# A minibinder against the exodeoxyribonuclease 7 small subunit

A lone tyrosine stands out on the helical face of the target, the exodeoxyribonuclease 7 small subunit of Paracoccus zeaxanthinifaciens.

Target sequence: MSDIQTLSFEEAMRELEATVGKLETGEATLEDSIALYERGAALRAHCETRLREAEERVEKITLAANGQPSGTEPAEGL

Starting binder, 82 residues: SPSQREEVIRAYARLVLRQIKLGAREAKSPEEIRRVVEKHVEDLDVEELEALIAEAERELDDDDDDDILDALEDALRRLRRR

The predicted pose of the binder on its target:
Amino acid sequence: MSDIQTLSFEEAMRELEATVGKLETGEATLEDSIALYERGAALRAHCETRLREAEERVEKITLAANGQPSGTEPAEGL
Amino acid sequence: SPSQREEVIRAYARLVLRQIKLGAREAKSPEEIRRVVEKHVEDLDVEELEALIAEAERELDDDDDDDILDALEDALRRLRRR
């Protein structure tokens, strides 16, 4: 069992797709499907965390590169 | 990036749809199907629920599927009223 919290965005996305694929085959039991759903939800949450972290890094880079004394401008859109 | 976020949303919509269909197999009434749907979408935002409806429209083609789609659309209307 991989530790979801250690996965990169790309790794988590790949595992999310694999998890969905297993459910789409229709071969999983009810118990296995519940576990797959729970894992998929955790993978999705992790993907969102990684994307938010990337957005925050871009915002910090923008603020630092700007060097603007007003410093009031929020991050540019991604 | 925005496209990466869209990828996550679409993959998760496929996941949620599978769980809804699994739960709906045991349902005996439209009301039970609605409860299954509401359970699985309660944490979704508008964008995610819209993607789920799009996935459902692409995949669903039997009688039980109409009840699922109705429940999804009801959930979206309720979420937008917030």

All structures and changes in binding here are computed predictions, with nothing measured at the bench. Each mutant is made from and compared with the working design, the best so far. Swapped residues belong to the binder, and the partners they touch belong to the target.

## The middle and end of binder helix 1

The first swap is arginine 18 to glycine, removing a side chain that rests on target Leu23. The mutant scores above the start and becomes the working design. Glycine has no steady partner, but binder Gln19 gains a hydrogen bond to Ser33, Val16 reaches Tyr37 and Val8 reaches Arg44, while Glu7 loses its packing on Met13. Shedding bulk may let the helix settle closer.

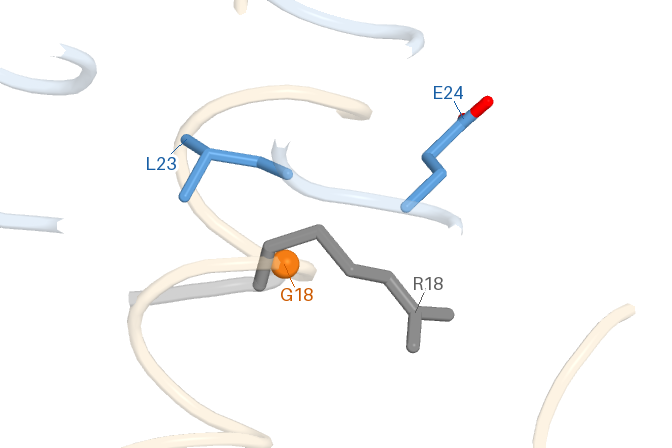
Arginine 18 to glycine near Leu23 and Glu24, with the old side chain gray, the new residue orange and target residues blue. These views use one predicted model apiece and draw its polar contacts as dashes; the text follows the consensus of the predictions, so the two can differ.

Glutamine 19 to leucine replaces the residue that bonds to Ser33 and lies against Tyr37. It scores far below the working design. Leucine still meets Tyr37, but the hydrogen bond goes, along with contacts from binder Val8, Val16 and Arg25. The amide probably helps position the helix.

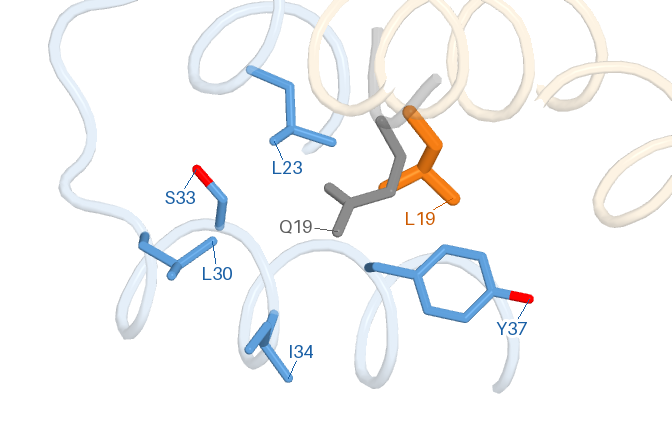
Glutamine 19 to leucine beside target Ser33 and Tyr37.

Binder Arg14 forms salt bridges with Glu17 and Glu24 and leans on Val20. Swapping arginine 14 to glutamine scores far below the working design. The binder cannot be placed reliably, plausibly because a neutral side chain forfeits those bridges.

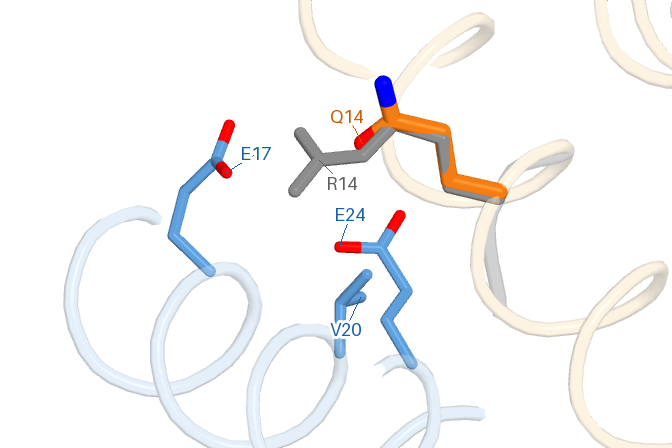
Arginine 14 to glutamine, overlaid on the earlier pose, with target Glu17, Val20 and Glu24.

Arginine 25 to lysine alters a hydrogen bond donor to the Gly26 backbone. The mutant scores level with the working design and is not kept. Lysine only grazes Gly26, suggesting that this bond matters little.

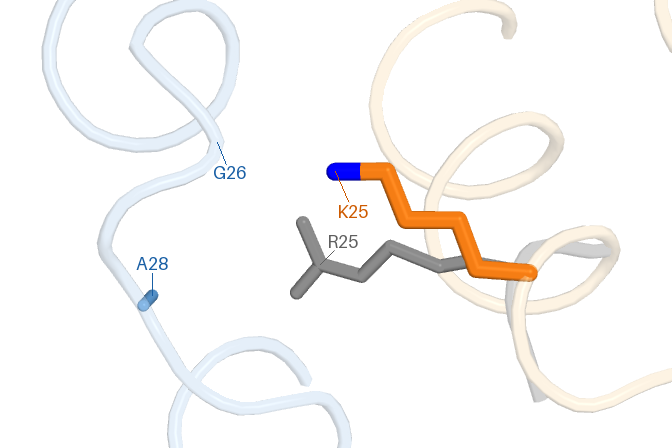
Arginine 25 to lysine near target Gly26 and Ala28.

Arginine 14 to glutamate reverses the charge facing Glu17 and Glu24. This scores far below the working design. Val20 contact survives, but the binder shifts and loses its bond to Ser33, likely because repulsion from Glu24 replaces attraction.

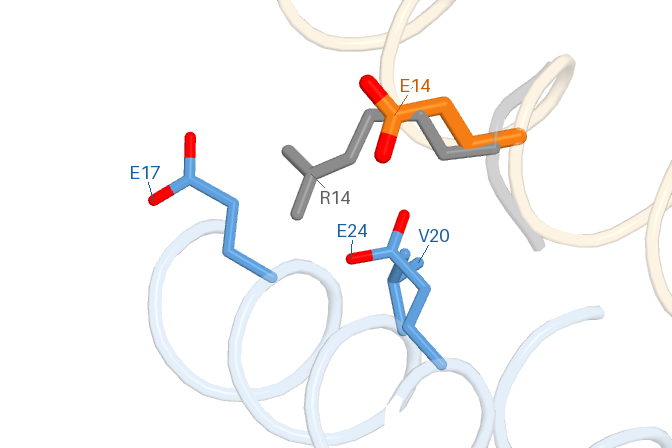
Arginine 14 to glutamate with target Glu17, Val20 and Glu24.

Leucine 15 to tyrosine enlarges a residue nestled among Val20, Leu23, Tyr37 and Gly40. The result scores far below the working design, with no dependable pose. The hollow over Gly40 may be too small for the ring.

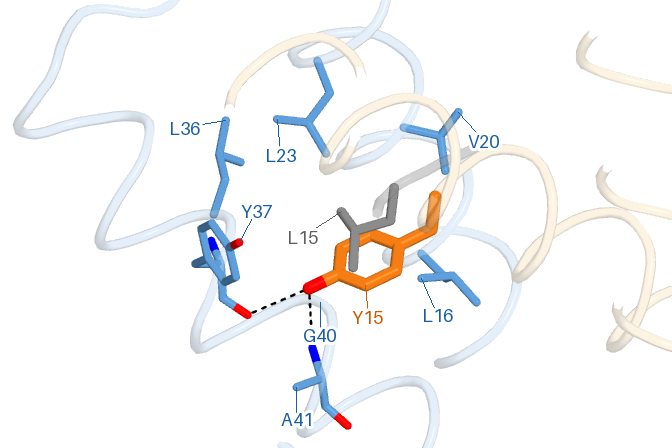
Leucine 15 to tyrosine among target Val20, Leu23, Tyr37 and Gly40.

The next mutant combines arginine 5 to valine, arginine 14 to phenylalanine and glycine 23 to lysine. Binder Arg5 and Gly23 only brush Leu51 and Leu30, respectively, while Arg14 holds the glutamates. It scores far below the working design, and its placement is uncertain. Losing the salt bridges could suffice, though the other swaps may contribute.

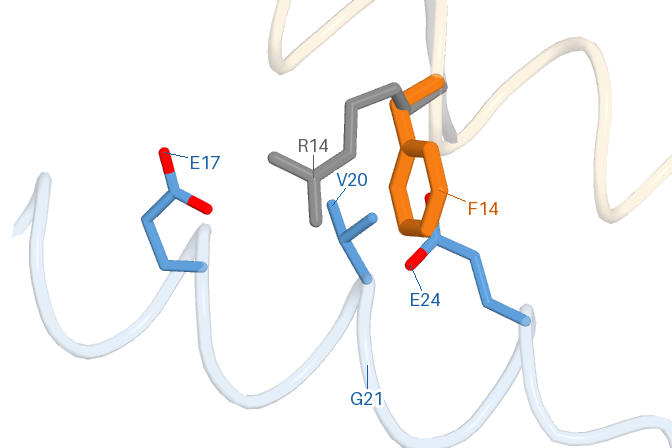
Arginine 14 to phenylalanine, overlaid on the earlier pose, with target Glu17, Val20 and Glu24.

Glutamine 4 to asparagine, arginine 14 to tyrosine and leucine 15 to lysine alter the contacts with Phe9 and Leu51, the glutamates, and the hollow, respectively. Together they score far below the working design. No clear pose emerges; lost salt bridges and a charge in a nonpolar hollow are both plausible causes.

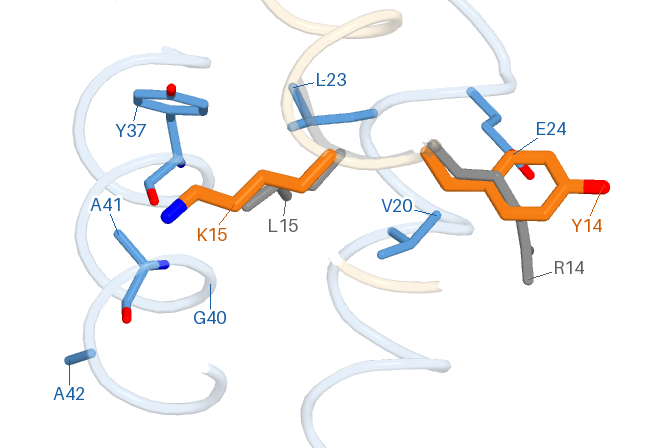
Leucine 15 to lysine and arginine 14 to tyrosine, overlaid on the earlier pose, with target Val20, Glu24 and Tyr37.

## Around the rim of the interface

Glutamine 4 to proline comes with glutamate 48 to aspartate and glutamate 73 to arginine. Binder Gln4 touches Phe9 and Leu51; binder Glu48, on helix 3, pairs with Arg44 but sits near the target's own Glu48; binder Glu73 has no steady partner. The mutant scores above the working design, and all three swaps carry forward. Proline retains Phe9, Arg73 stays unengaged, and the shorter aspartate keeps the salt bridge without the close like charge. Reduced repulsion may help, as may proline's fit near a helix start, but neither is tested alone.

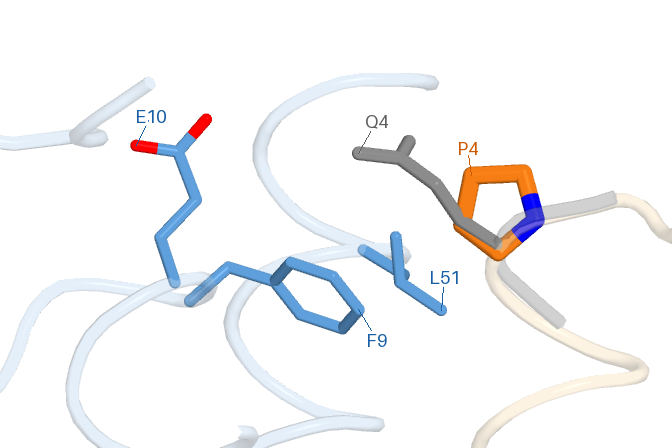
Glutamine 4 to proline beside target Phe9 and Leu51.

Next come tyrosine 12 to phenylalanine, leucine 22 to alanine and aspartate 67 to isoleucine. Binder Tyr12 lies on Ala41 and Arg44, Leu22 lies on Gly26, and Asp67 lacks a steady contact. The mutant scores about even with the working design, which stays. Phenylalanine keeps the same partners, alanine skims Leu30 and Ser33, and binder Arg25 settles against Gly26, perhaps compensating for the leucine.

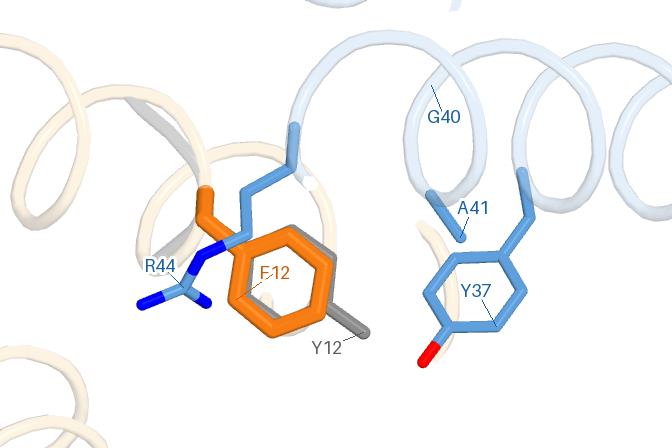
Tyrosine 12 to phenylalanine with target Ala41 and Arg44.

Glutamate 7 to isoleucine, leucine 22 to serine and histidine 40 to arginine change residues that graze Met13, rest on Gly26 and press on Tyr37, respectively. This set scores far below the working design. Serine bonds to Ser33, but Arg40 hardly reaches Tyr37 and binder Val16 lets go of it. Uncovering that ring may be the cost.

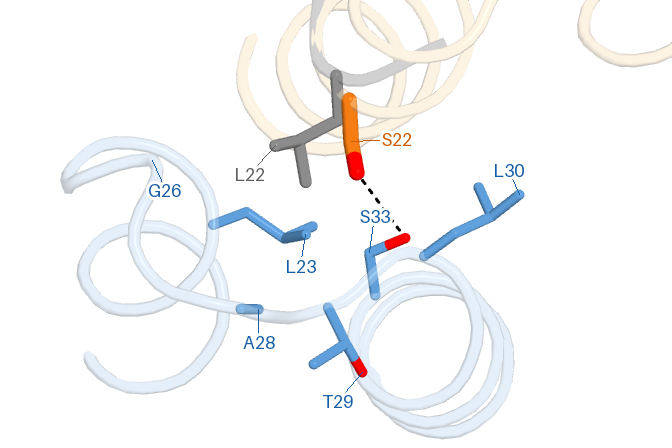
Leucine 22 to serine near target Gly26 and Ser33.

Arginine 14 to lysine, valine 16 to isoleucine and leucine 22 to arginine involve the partners of the glutamates, Tyr37 and Gly26, in that order. The combination scores below the working design. Isoleucine keeps Tyr37 and Arg22 bonds to Ser33 and the Ala28 backbone, but lysine holds only Val20 and binder Arg25 loses its hydrogen bond. The new bonds apparently cannot repay the missing salt bridges.

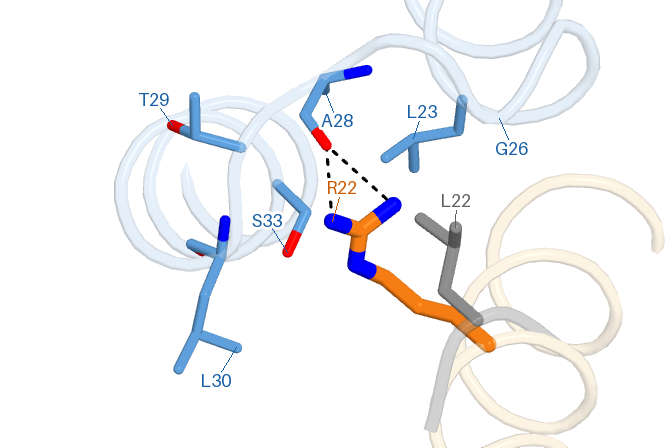
Leucine 22 to arginine near target Ala28 and Ser33.

## The target face from Phe9 to Tyr37

Valine 8 to serine joins isoleucine 9 to leucine and arginine 25 to phenylalanine. Binder Val8 sits against Phe9 and Cys47, Ile9 brushes Arg44, and Arg25 bonds to Gly26. The mutant scores far below the working design. It docks differently, with Ser8 grazing Ile61 and Thr62, Leu9 free, and Phe25 on Leu16, Glu17 and Val20. Removing one nonpolar anchor while adding another elsewhere may encourage the move.

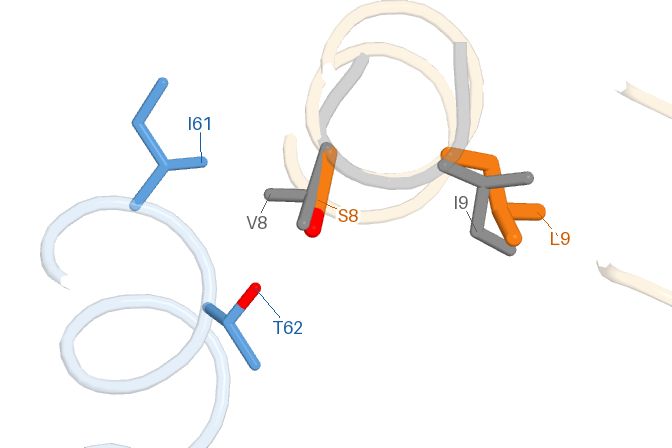
Valine 8 to serine and isoleucine 9 to leucine near target Ile61 and Thr62, with the old binder overlaid on the new pose.

Valine 8 to alanine, alone, trims the side chain facing Phe9 and Cys47. It scores below the working design. Alanine only skims its neighbors, and new salt bridges from binder Arg5 to target Glu48 and Glu55 seem not to make up for the lost packing.

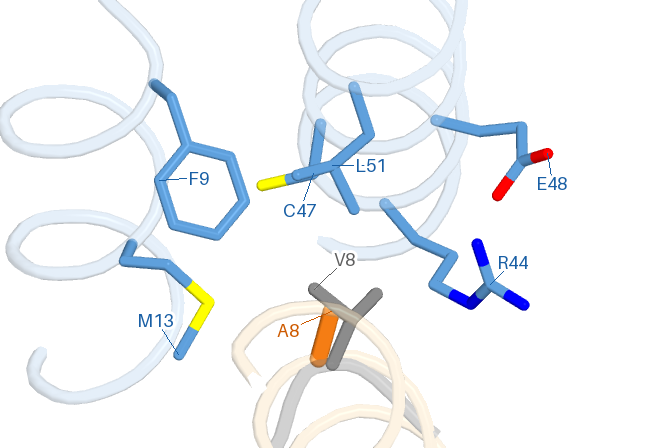
Valine 8 to alanine with target Phe9, Met13 and Cys47.

Glutamine 19 to alanine shortens the residue touching Ser33 and Tyr37. The mutant scores below the working design. Like leucine, alanine keeps Tyr37 without the hydrogen bond; its milder penalty may reflect less nonpolar bulk beside the serine.

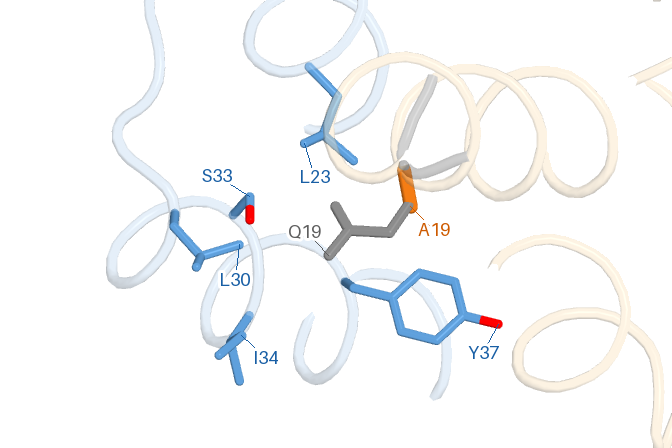
Glutamine 19 to alanine beside target Ser33 and Tyr37.

Tyrosine 12 to serine removes the ring lying on Ala41 and Arg44. This scores far below the working design. Serine touches and hydrogen bonds to Arg44 but leaves Ala41, and binder His40 slips off Tyr37. Broad packing appears to be worth more than the new bond.

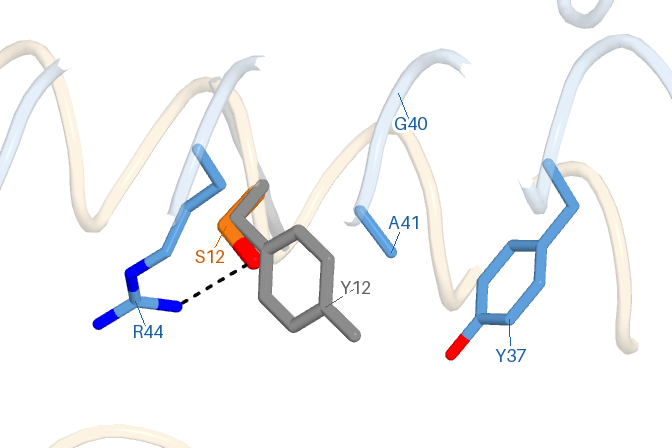
Tyrosine 12 to serine with target Ala41 and Arg44.

Tyrosine 12 to phenylalanine, now alone, takes just the hydroxyl from that ring. It scores on a par with the working design and is not adopted. Contacts with Ala41 and Arg44 persist, although binder His40 again leaves Tyr37. The serine penalty therefore probably comes from the missing ring.

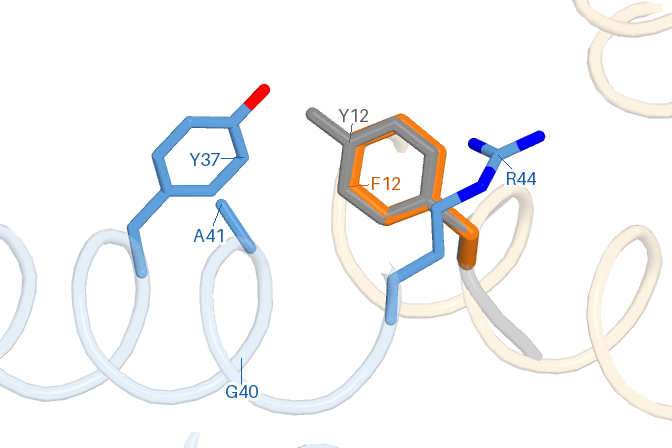
Tyrosine 12 to phenylalanine with target Tyr37, Ala41 and Arg44.

Glutamate 7 to lysine, leucine 15 to isoleucine and arginine 25 to leucine change a light touch on Met13, the filling of the hollow and the bond to Gly26. The mutant scores far below the working design. Lysine rests on Met13, Leu25 has no steady partner, and isoleucine trades Gly40 for Thr19. Binder Val16 and His40 lose Tyr37, and Gln19 loses its Ser33 bond. Isoleucine's branching near the backbone may unseat the helix, though no swap is isolated.

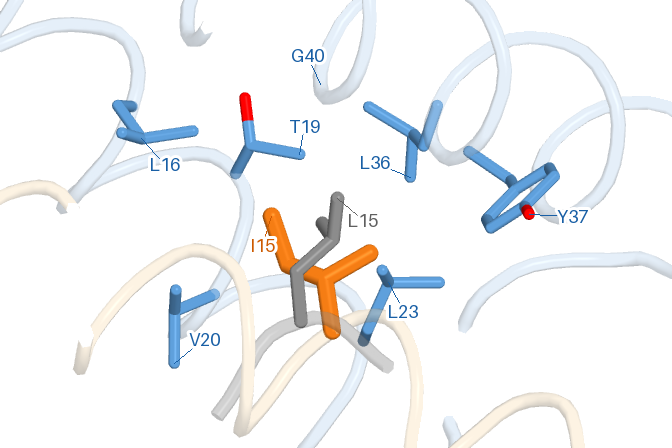
Leucine 15 to isoleucine among target Thr19, Val20, Tyr37 and Gly40.

## The whole interface

The best design carries arginine 18 to glycine, glutamine 4 to proline, glutamate 48 to aspartate and glutamate 73 to arginine. It scores far above the start, with a confidently predicted interface.

Final sequence: SPSPREEVIRAYARLVLGQIKLGAREAKSPEEIRRVVEKHVEDLDVEDLEALIAEAERELDDDDDDDILDALRDALRRLRRR

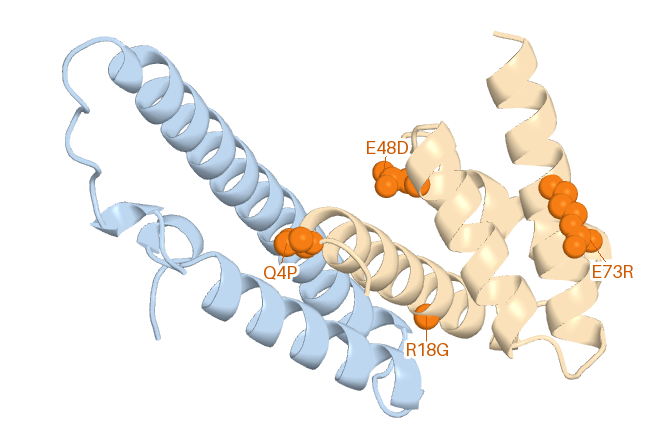
The final complex, with the target pale blue, the binder pale orange and side chains that differ from the start as orange spheres.

The predictions favor a binder helix with arginine at 14 bridging target Glu17 and Glu24, leucine at 15 in the hollow beside Tyr37, and glutamine at 19 bonding to Ser33. They also favor valine at 8 against Phe9 and Cys47, an aromatic ring at 12 over Ala41 and Arg44, and glycine over arginine at 18. Binder Pro4 and Asp48 are supported only as a set with Arg73, while positions 22 and 25 tolerate some change. For predicted binding, avoid replacing arginine at 14, enlarging or reshaping the leucine at 15, shrinking 8 or 12, or making 19 nonpolar.